# Shaping a minibinder against the toxin RelE

The target was the addiction module toxin RelE from Fusobacterium, the toxic member of a toxin–antitoxin pair. Its site combined a helix bearing hydrophobic and basic side chains, neighboring strands rich in arginine, and loops that included the end of the chain.

Target sequence: MKIEFIYSKRADKFFDKHTNLKEEFEKNLISYFKGNRNVDIKSLQGLNIPIYRMRLGTYRIIFTRKNVDIIIIYTVDAGNRGKIYNNIKNIKKNLKF

The starting binder, a helical protein of 78 residues: MSEEDKRLLEEVYRAFKRYFRSKGNYGAAEALERFYEEMMRGDFSRALDALVEMLKHARNEKQQEIVVQLFFFVDMLQ

The predicted pose of the binder on its target:
Amino acid sequence: MKIEFIYSKRADKFFDKHTNLKEEFEKNLISYFKGNRNVDIKSLQGLNIPIYRMRLGTYRIIFTRKNVDIIIIYTVDAGNRGKIYNNIKNIKKNLKF
Amino acid sequence: MSEEDKRLLEEVYRAFKRYFRSKGNYGAAEALERFYEEMMRGDFSRALDALVEMLKHARNEKQQEIVVQLFFFVDMLQ
């Protein structure tokens, strides 16, 4: 079984700073798709493309699977409520109409 | 949701709706409205379904980021 991981720019930047988390993420993901359900992955049910969230320490990683490739969309340090609040407020503040 | 959660959500909902409409992304704006309504009803499962629909309408990385942060907001409550 051969799985290619395709990272967004934001995900690349994150994992460049956290190389040990990248290895753990990929190991957990391979294990999950082999049938292991001891990894903290939740399917966020959708109409067309399945969306998954993996909890890895204090981080949350959003990804999807397109055919046999894994497409990593986004990562965030969302271990506490204050960080989530601040992230969403900052996006609001920086909107360009 | 706590009252603080509701106030934040209402504030960002109004701003994000204006943003998507200003970009002509009416599909994302409609999905966002459904997301807001389901969140206020406390139906987080249907709110997540609305976010999946909203993500289908995201046209660039900025619009994707908005949707993803709303996913994490819901995940925080569960």

Every structure, and every judgment of how a swap affected binding, was computed rather than measured. Each mutant was made from the best design so far, and its swaps were kept only if predicted binding improved. Swapped positions always belong to the binder.

## Helices 1 and 4 along the target's helix

The first mutant changed Q to I at position 69, in helix 4, where glutamine rested against the target's I91. According to the prediction, it bound about as well as the starting design. Isoleucine also reached the target's N87 and I88, but the binder's F16 lost touch with I88, perhaps offsetting any gain.

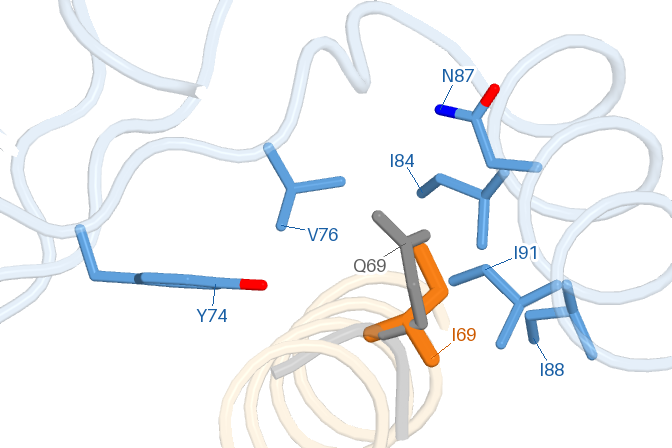
Q to I at position 69, with the old side chain gray, the new one orange, and target residues including N87, I88 and I91 blue. The close-ups each come from a single predicted structure, whose polar contacts are dashed; a bond that most other predictions lack is treated as absent in the text.

The next paired E to D at position 65 with Q to N at position 69. Both old residues touched the target's I91, and the glutamate formed a salt bridge with its R10. The predicted effect on binding was neutral. D65 left I91 but kept the bridge, and N69 still met I91, so shorter side chains of the same chemistry apparently sufficed.

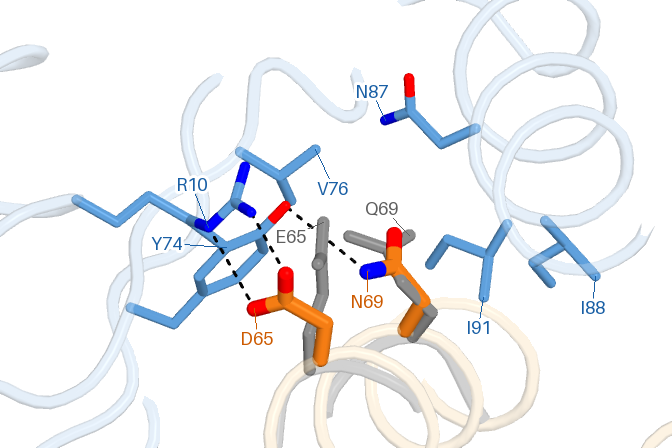
E to D at position 65 and Q to N at position 69, near target R10 and I91.

Swapping Q to F at position 69 replaced the same neighbor of the target's I91 with an aromatic ring. In this binder, it severely impaired predicted binding. No reliable arrangement of the complex emerged; the ring may have been too bulky for a space that accepted isoleucine and asparagine.

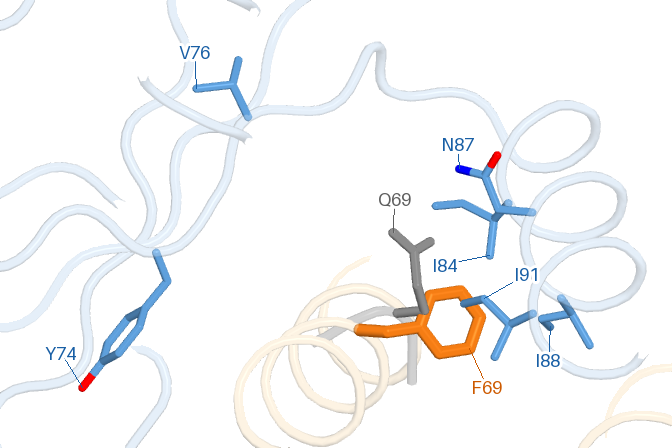
Q to F at position 69, among target I84, I88 and I91.

D to T at position 5, in helix 1, came with E to L at position 65. The aspartate had formed a salt bridge with the target's R81 and hydrogen-bonded to its Y85, while the glutamate paired with its R10. This mutant was predicted to bind far worse than the start. Its placement was uncertain, and losing either acid could have been responsible.

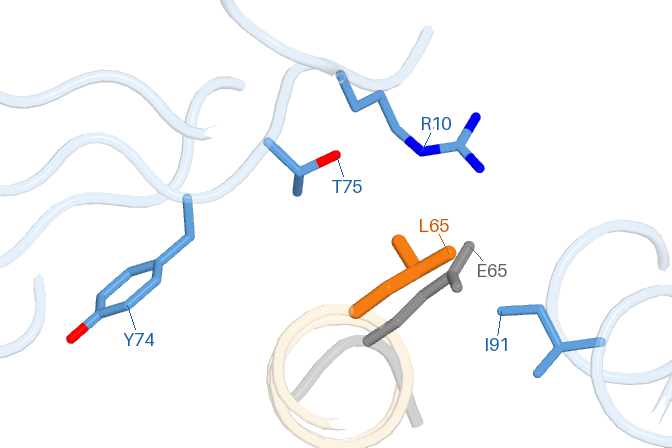
E to L at position 65, near target R10, Y74 and I91.

L to E at position 8 replaced a leucine nestled against the target's Y85, I88 and K89. The computed effect was detrimental. Glutamate retained only Y85, and the binder's E4 lost its hold on that tyrosine. A charged group probably suited this largely hydrophobic patch poorly.

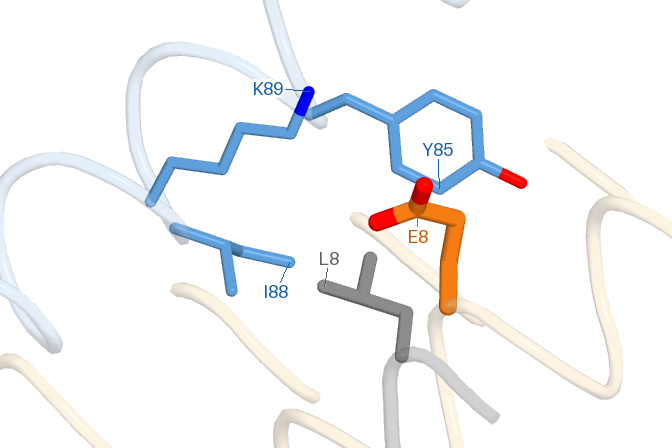
L to E at position 8, beside target Y85, I88 and K89.

## The target's loops, arginines and tail

One mutant combined R to Y at position 18, which lay against the target's F97, with V to Q at position 52, in helix 3, which grazed its L47. Together they had no appreciable effect on predicted binding. Y18 stayed on F97, while Q52 met the target's L44 and Q45 and hydrogen-bonded to the latter's backbone. Losses elsewhere, including the bridge from binder E65 to target R10, may have cancelled these gains.

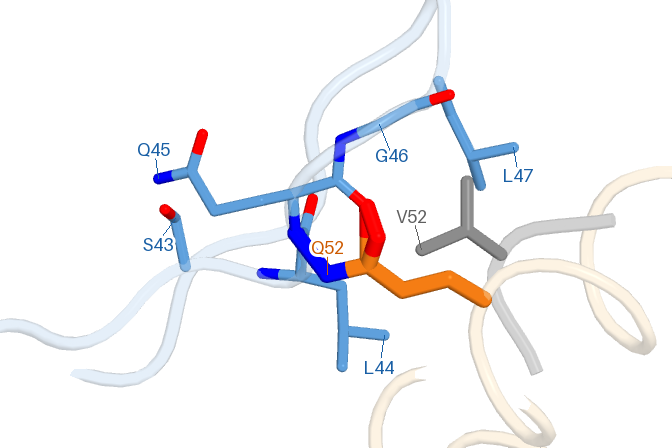
V to Q at position 52, beside target L44, Q45 and L47.

D to N at position 75 accompanied M to Y at position 76. The aspartate had paired with the target's R53, R55 and R60, and the methionine lay against its R81, I84 and Y85. The prediction was weaker binding than the best design so far. With no dependable structure, lost charge and added bulk both remained plausible causes.

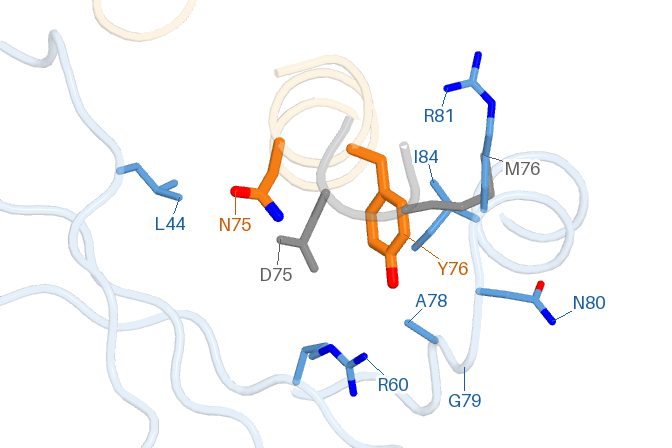
D to N at position 75 and M to Y at position 76, near target R60, R81 and I84.

Next came L to E at position 55, which brushed the target's I51, and F to A at position 71, which leaned on its L44. Their modelled effect was unfavorable. The binder could not be placed with confidence, but each swap removed hydrophobic surface, which may explain the decline.

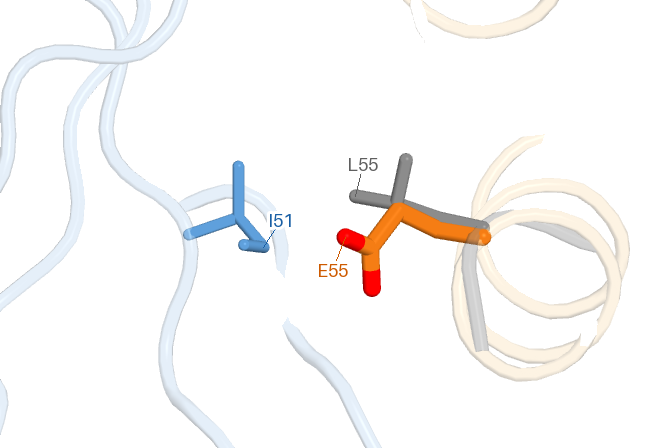
L to E at position 55, near target I51, with the mutant laid onto the earlier design's pose.

Y to L at position 19 altered the residue lying along the target's tail at L95, K96 and F97. Once introduced, it impaired predicted binding. The complex was left poorly defined; leucine perhaps could not span the tail as the broad ring had.

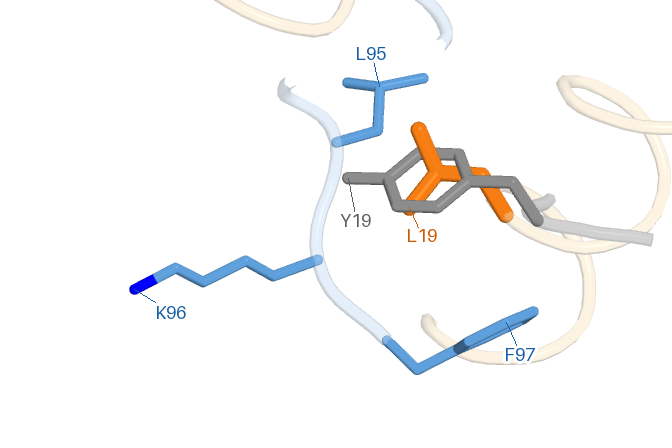
Y to L at position 19, beside target L95, K96 and F97.

F to D at position 16 exchanged a ring surrounded by the target's I88, I91, K92 and L95. By the prediction, this mutant bound far more weakly than the best design so far. No trustworthy binding mode appeared. A short acid would likely leave that hydrophobic space unfilled and be costly to bury.

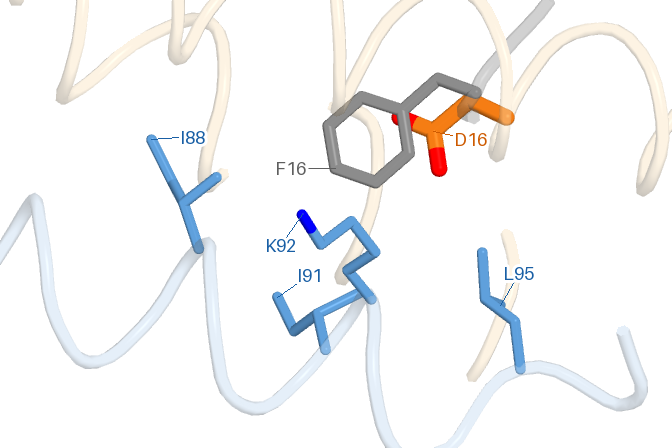
F to D at position 16, among target I88, I91, K92 and L95.

## The target's strands and their surroundings

E to D at position 65 returned, now with V to F at position 68. The glutamate had contacted the target's R10 and I91, and the valine its Y74. The predicted effect was favorable, and both swaps were carried forward. D65 kept the salt bridge and touched Y74, while F68 covered the target's I62 and Y74. Fuller packing on the strands was a plausible reason, though this mutant alone could not separate the swaps.

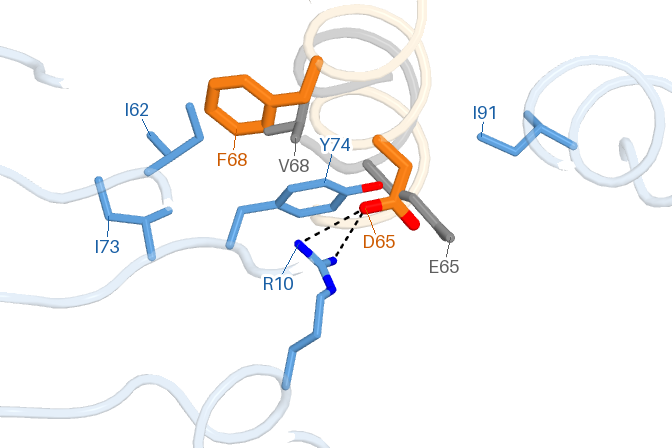
E to D at position 65 and V to F at position 68, near target R10, I62 and Y74.

On that background, F to Y at position 68 was combined with D to Y at position 75, changing the ring on the target's I62 and Y74 and the acid facing its arginines. The pair greatly impaired modelled binding. No clear docking resulted. Lost salt bridges were a reasonable suspect, but the new hydroxyl at position 68 could also have contributed.

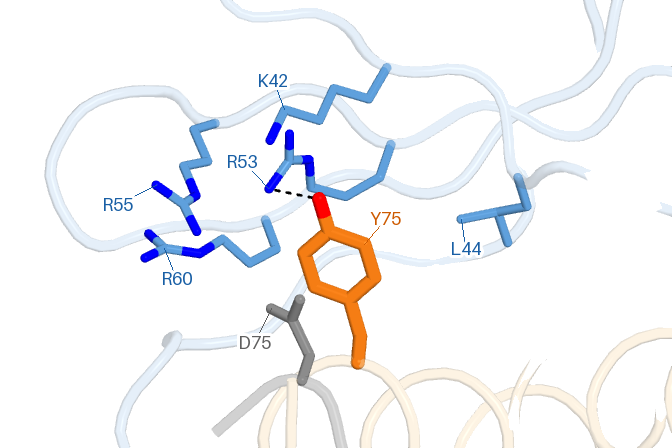
D to Y at position 75, near target R53, R55 and R60.

D to H at position 5 changed only the partner of the target's R81 and Y85. The mutant was predicted to bind far worse than the best design so far. Its geometry was uncertain, but histidine cannot supply a negative charge for arginine, and it may also have fitted poorly beside the tyrosine.

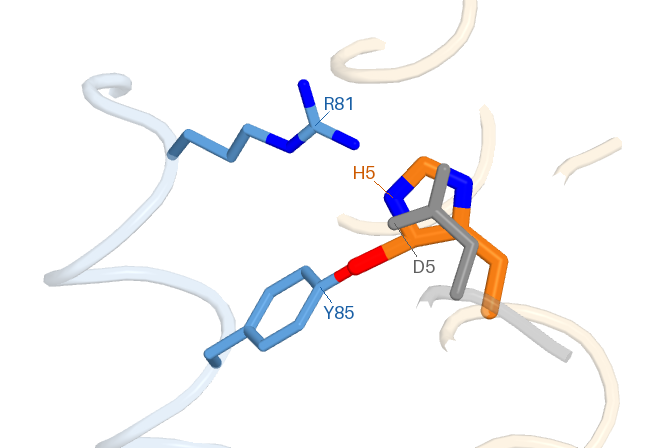
D to H at position 5, beside target R81 and Y85.

F to I at position 72 replaced a ring touching the target's R53, R60, I62, Y74 and V76. The computed effect was beneficial, and the swap was kept. Isoleucine contacted the target's R60, Y74 and I84, while binder F68 gained target I73 and binder Q69 gained target I88. The smaller side chain may have let helix 4 settle more snugly.

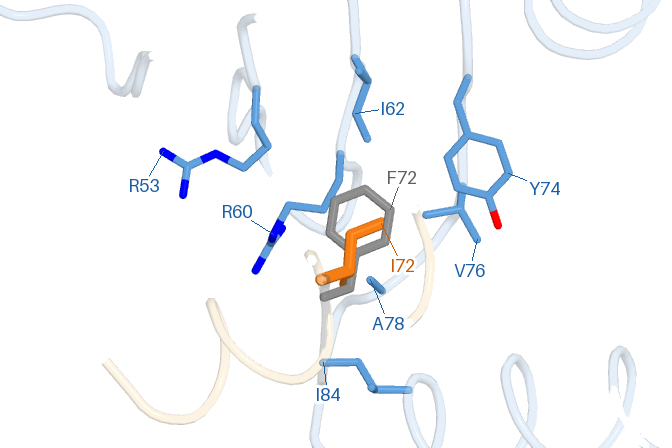
F to I at position 72, among target R60, I62, Y74 and I84.

V to A at position 52 trimmed a residue that by then rested on the target's G46 and L47. In this binder it improved predicted binding, and it too was retained. Alanine still touched L47, binder L55 met target I51, and binder Q78 hydrogen-bonded to target K42. Less bulk possibly allowed helix 3 to sit closer to the loop.

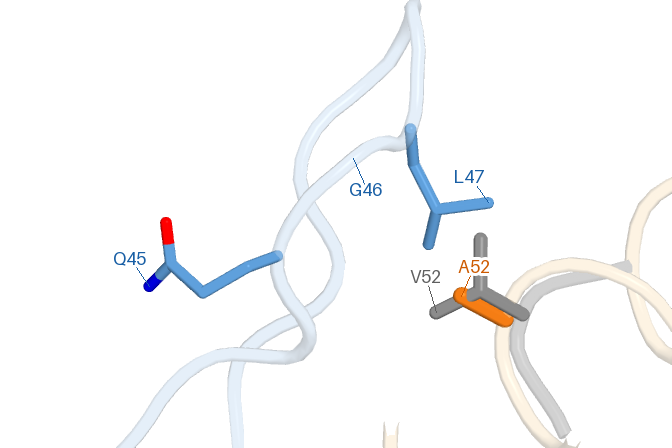
V to A at position 52, beside target Q45, G46 and L47.

## Around the target's Y74, I91 and K92

Q to N at position 69 was then tried alone, where glutamine now hydrogen-bonded to the target's Y74 and touched its I91. According to the prediction, it bound much like the best design so far, so glutamine stayed. Asparagine preserved both interactions, which probably explained the tolerance.

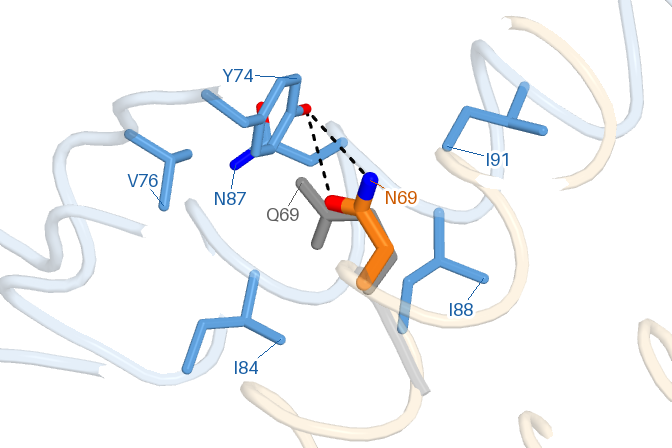
Q to N at position 69, near target Y74 and I91.

D to F at position 5 was paired with A to L at position 15. The aspartate had engaged the target's R81 and Y85, and the alanine its K92. The predicted effect was detrimental. F5 found no lasting contact, although binder E4 took over the bridge to R81, and L15 touched the target's K92 and F97. The lost hydrogen bonds to Y85 may have mattered, but either swap could have contributed.

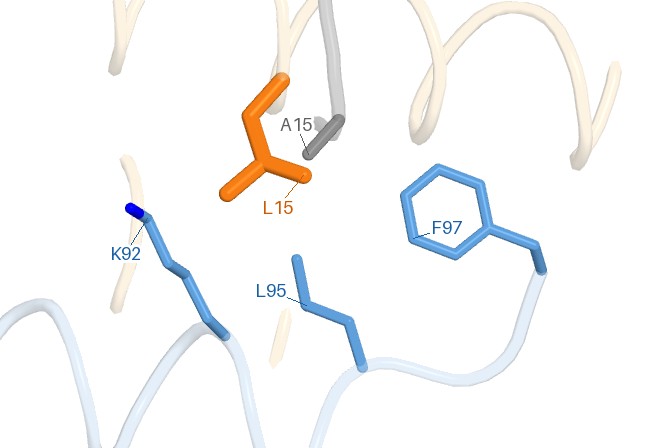
A to L at position 15, near target K92, L95 and F97.

A to I at position 15 enlarged that same neighbor of the target's K92. Introduced alone, it weakened predicted binding. Isoleucine still touched K92, so the contacts did not explain the result.

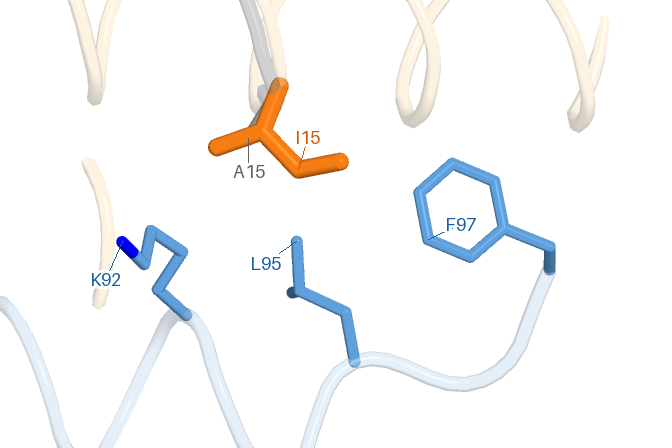
A to I at position 15, near target K92, L95 and F97.

F to V at position 68 restored the original residue where the ring lay across the target's I62, I73 and Y74. This mutant was predicted to bind worse than the best design so far. Valine reached only I62, and binder K56 lost its hydrogen bond to the backbone of target G46. With D65 unchanged, the result suggested that the ring contributed in its own right.

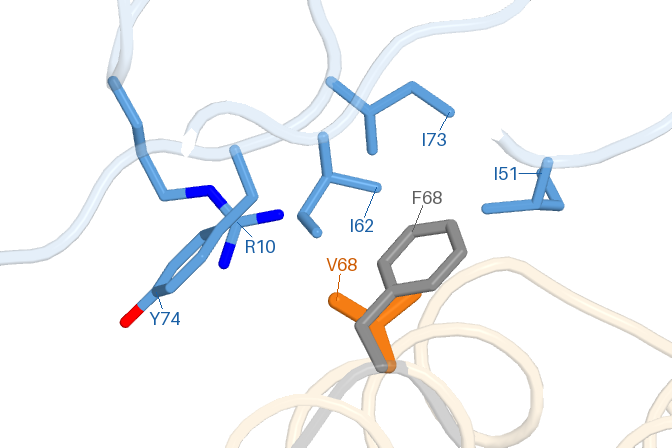
F to V at position 68, near target I62, I73 and Y74.

## The whole interface

The best design overall carried E to D at position 65, V to F at position 68, F to I at position 72 and V to A at position 52. It was predicted to bind far better than the start, with a confidently modelled interface.

Its sequence: MSEEDKRLLEEVYRAFKRYFRSKGNYGAAEALERFYEEMMRGDFSRALDALAEMLKHARNEKQQDIVFQLFIFVDMLQ

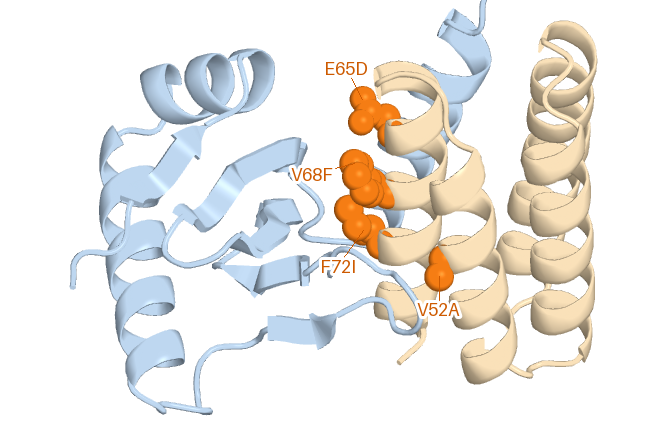
The final complex, with the target pale blue, the binder pale orange, and side chains that differ from the start as orange spheres.

On binder helix 1, the predictions favored aspartate at position 5 for the target's R81 and Y85, hydrophobic L8 and F16 against its helix, aromatic Y19 along its tail, and a small alanine at position 15. On helix 3, they preferred alanine to valine at position 52.

On helix 4, they favored a ring at position 68 over the target's strands, but the more compact isoleucine at position 72. Position 69 accepted Q, N or I, though not F. Acids at positions 65 and 75 facing target arginines, and hydrophobic L55, F71 and M76, also seemed worth keeping, on evidence from paired swaps only.

The predictions thus argued against putting charge into hydrophobic patches, removing acids that met arginines, or adding bulk simply to gain contacts.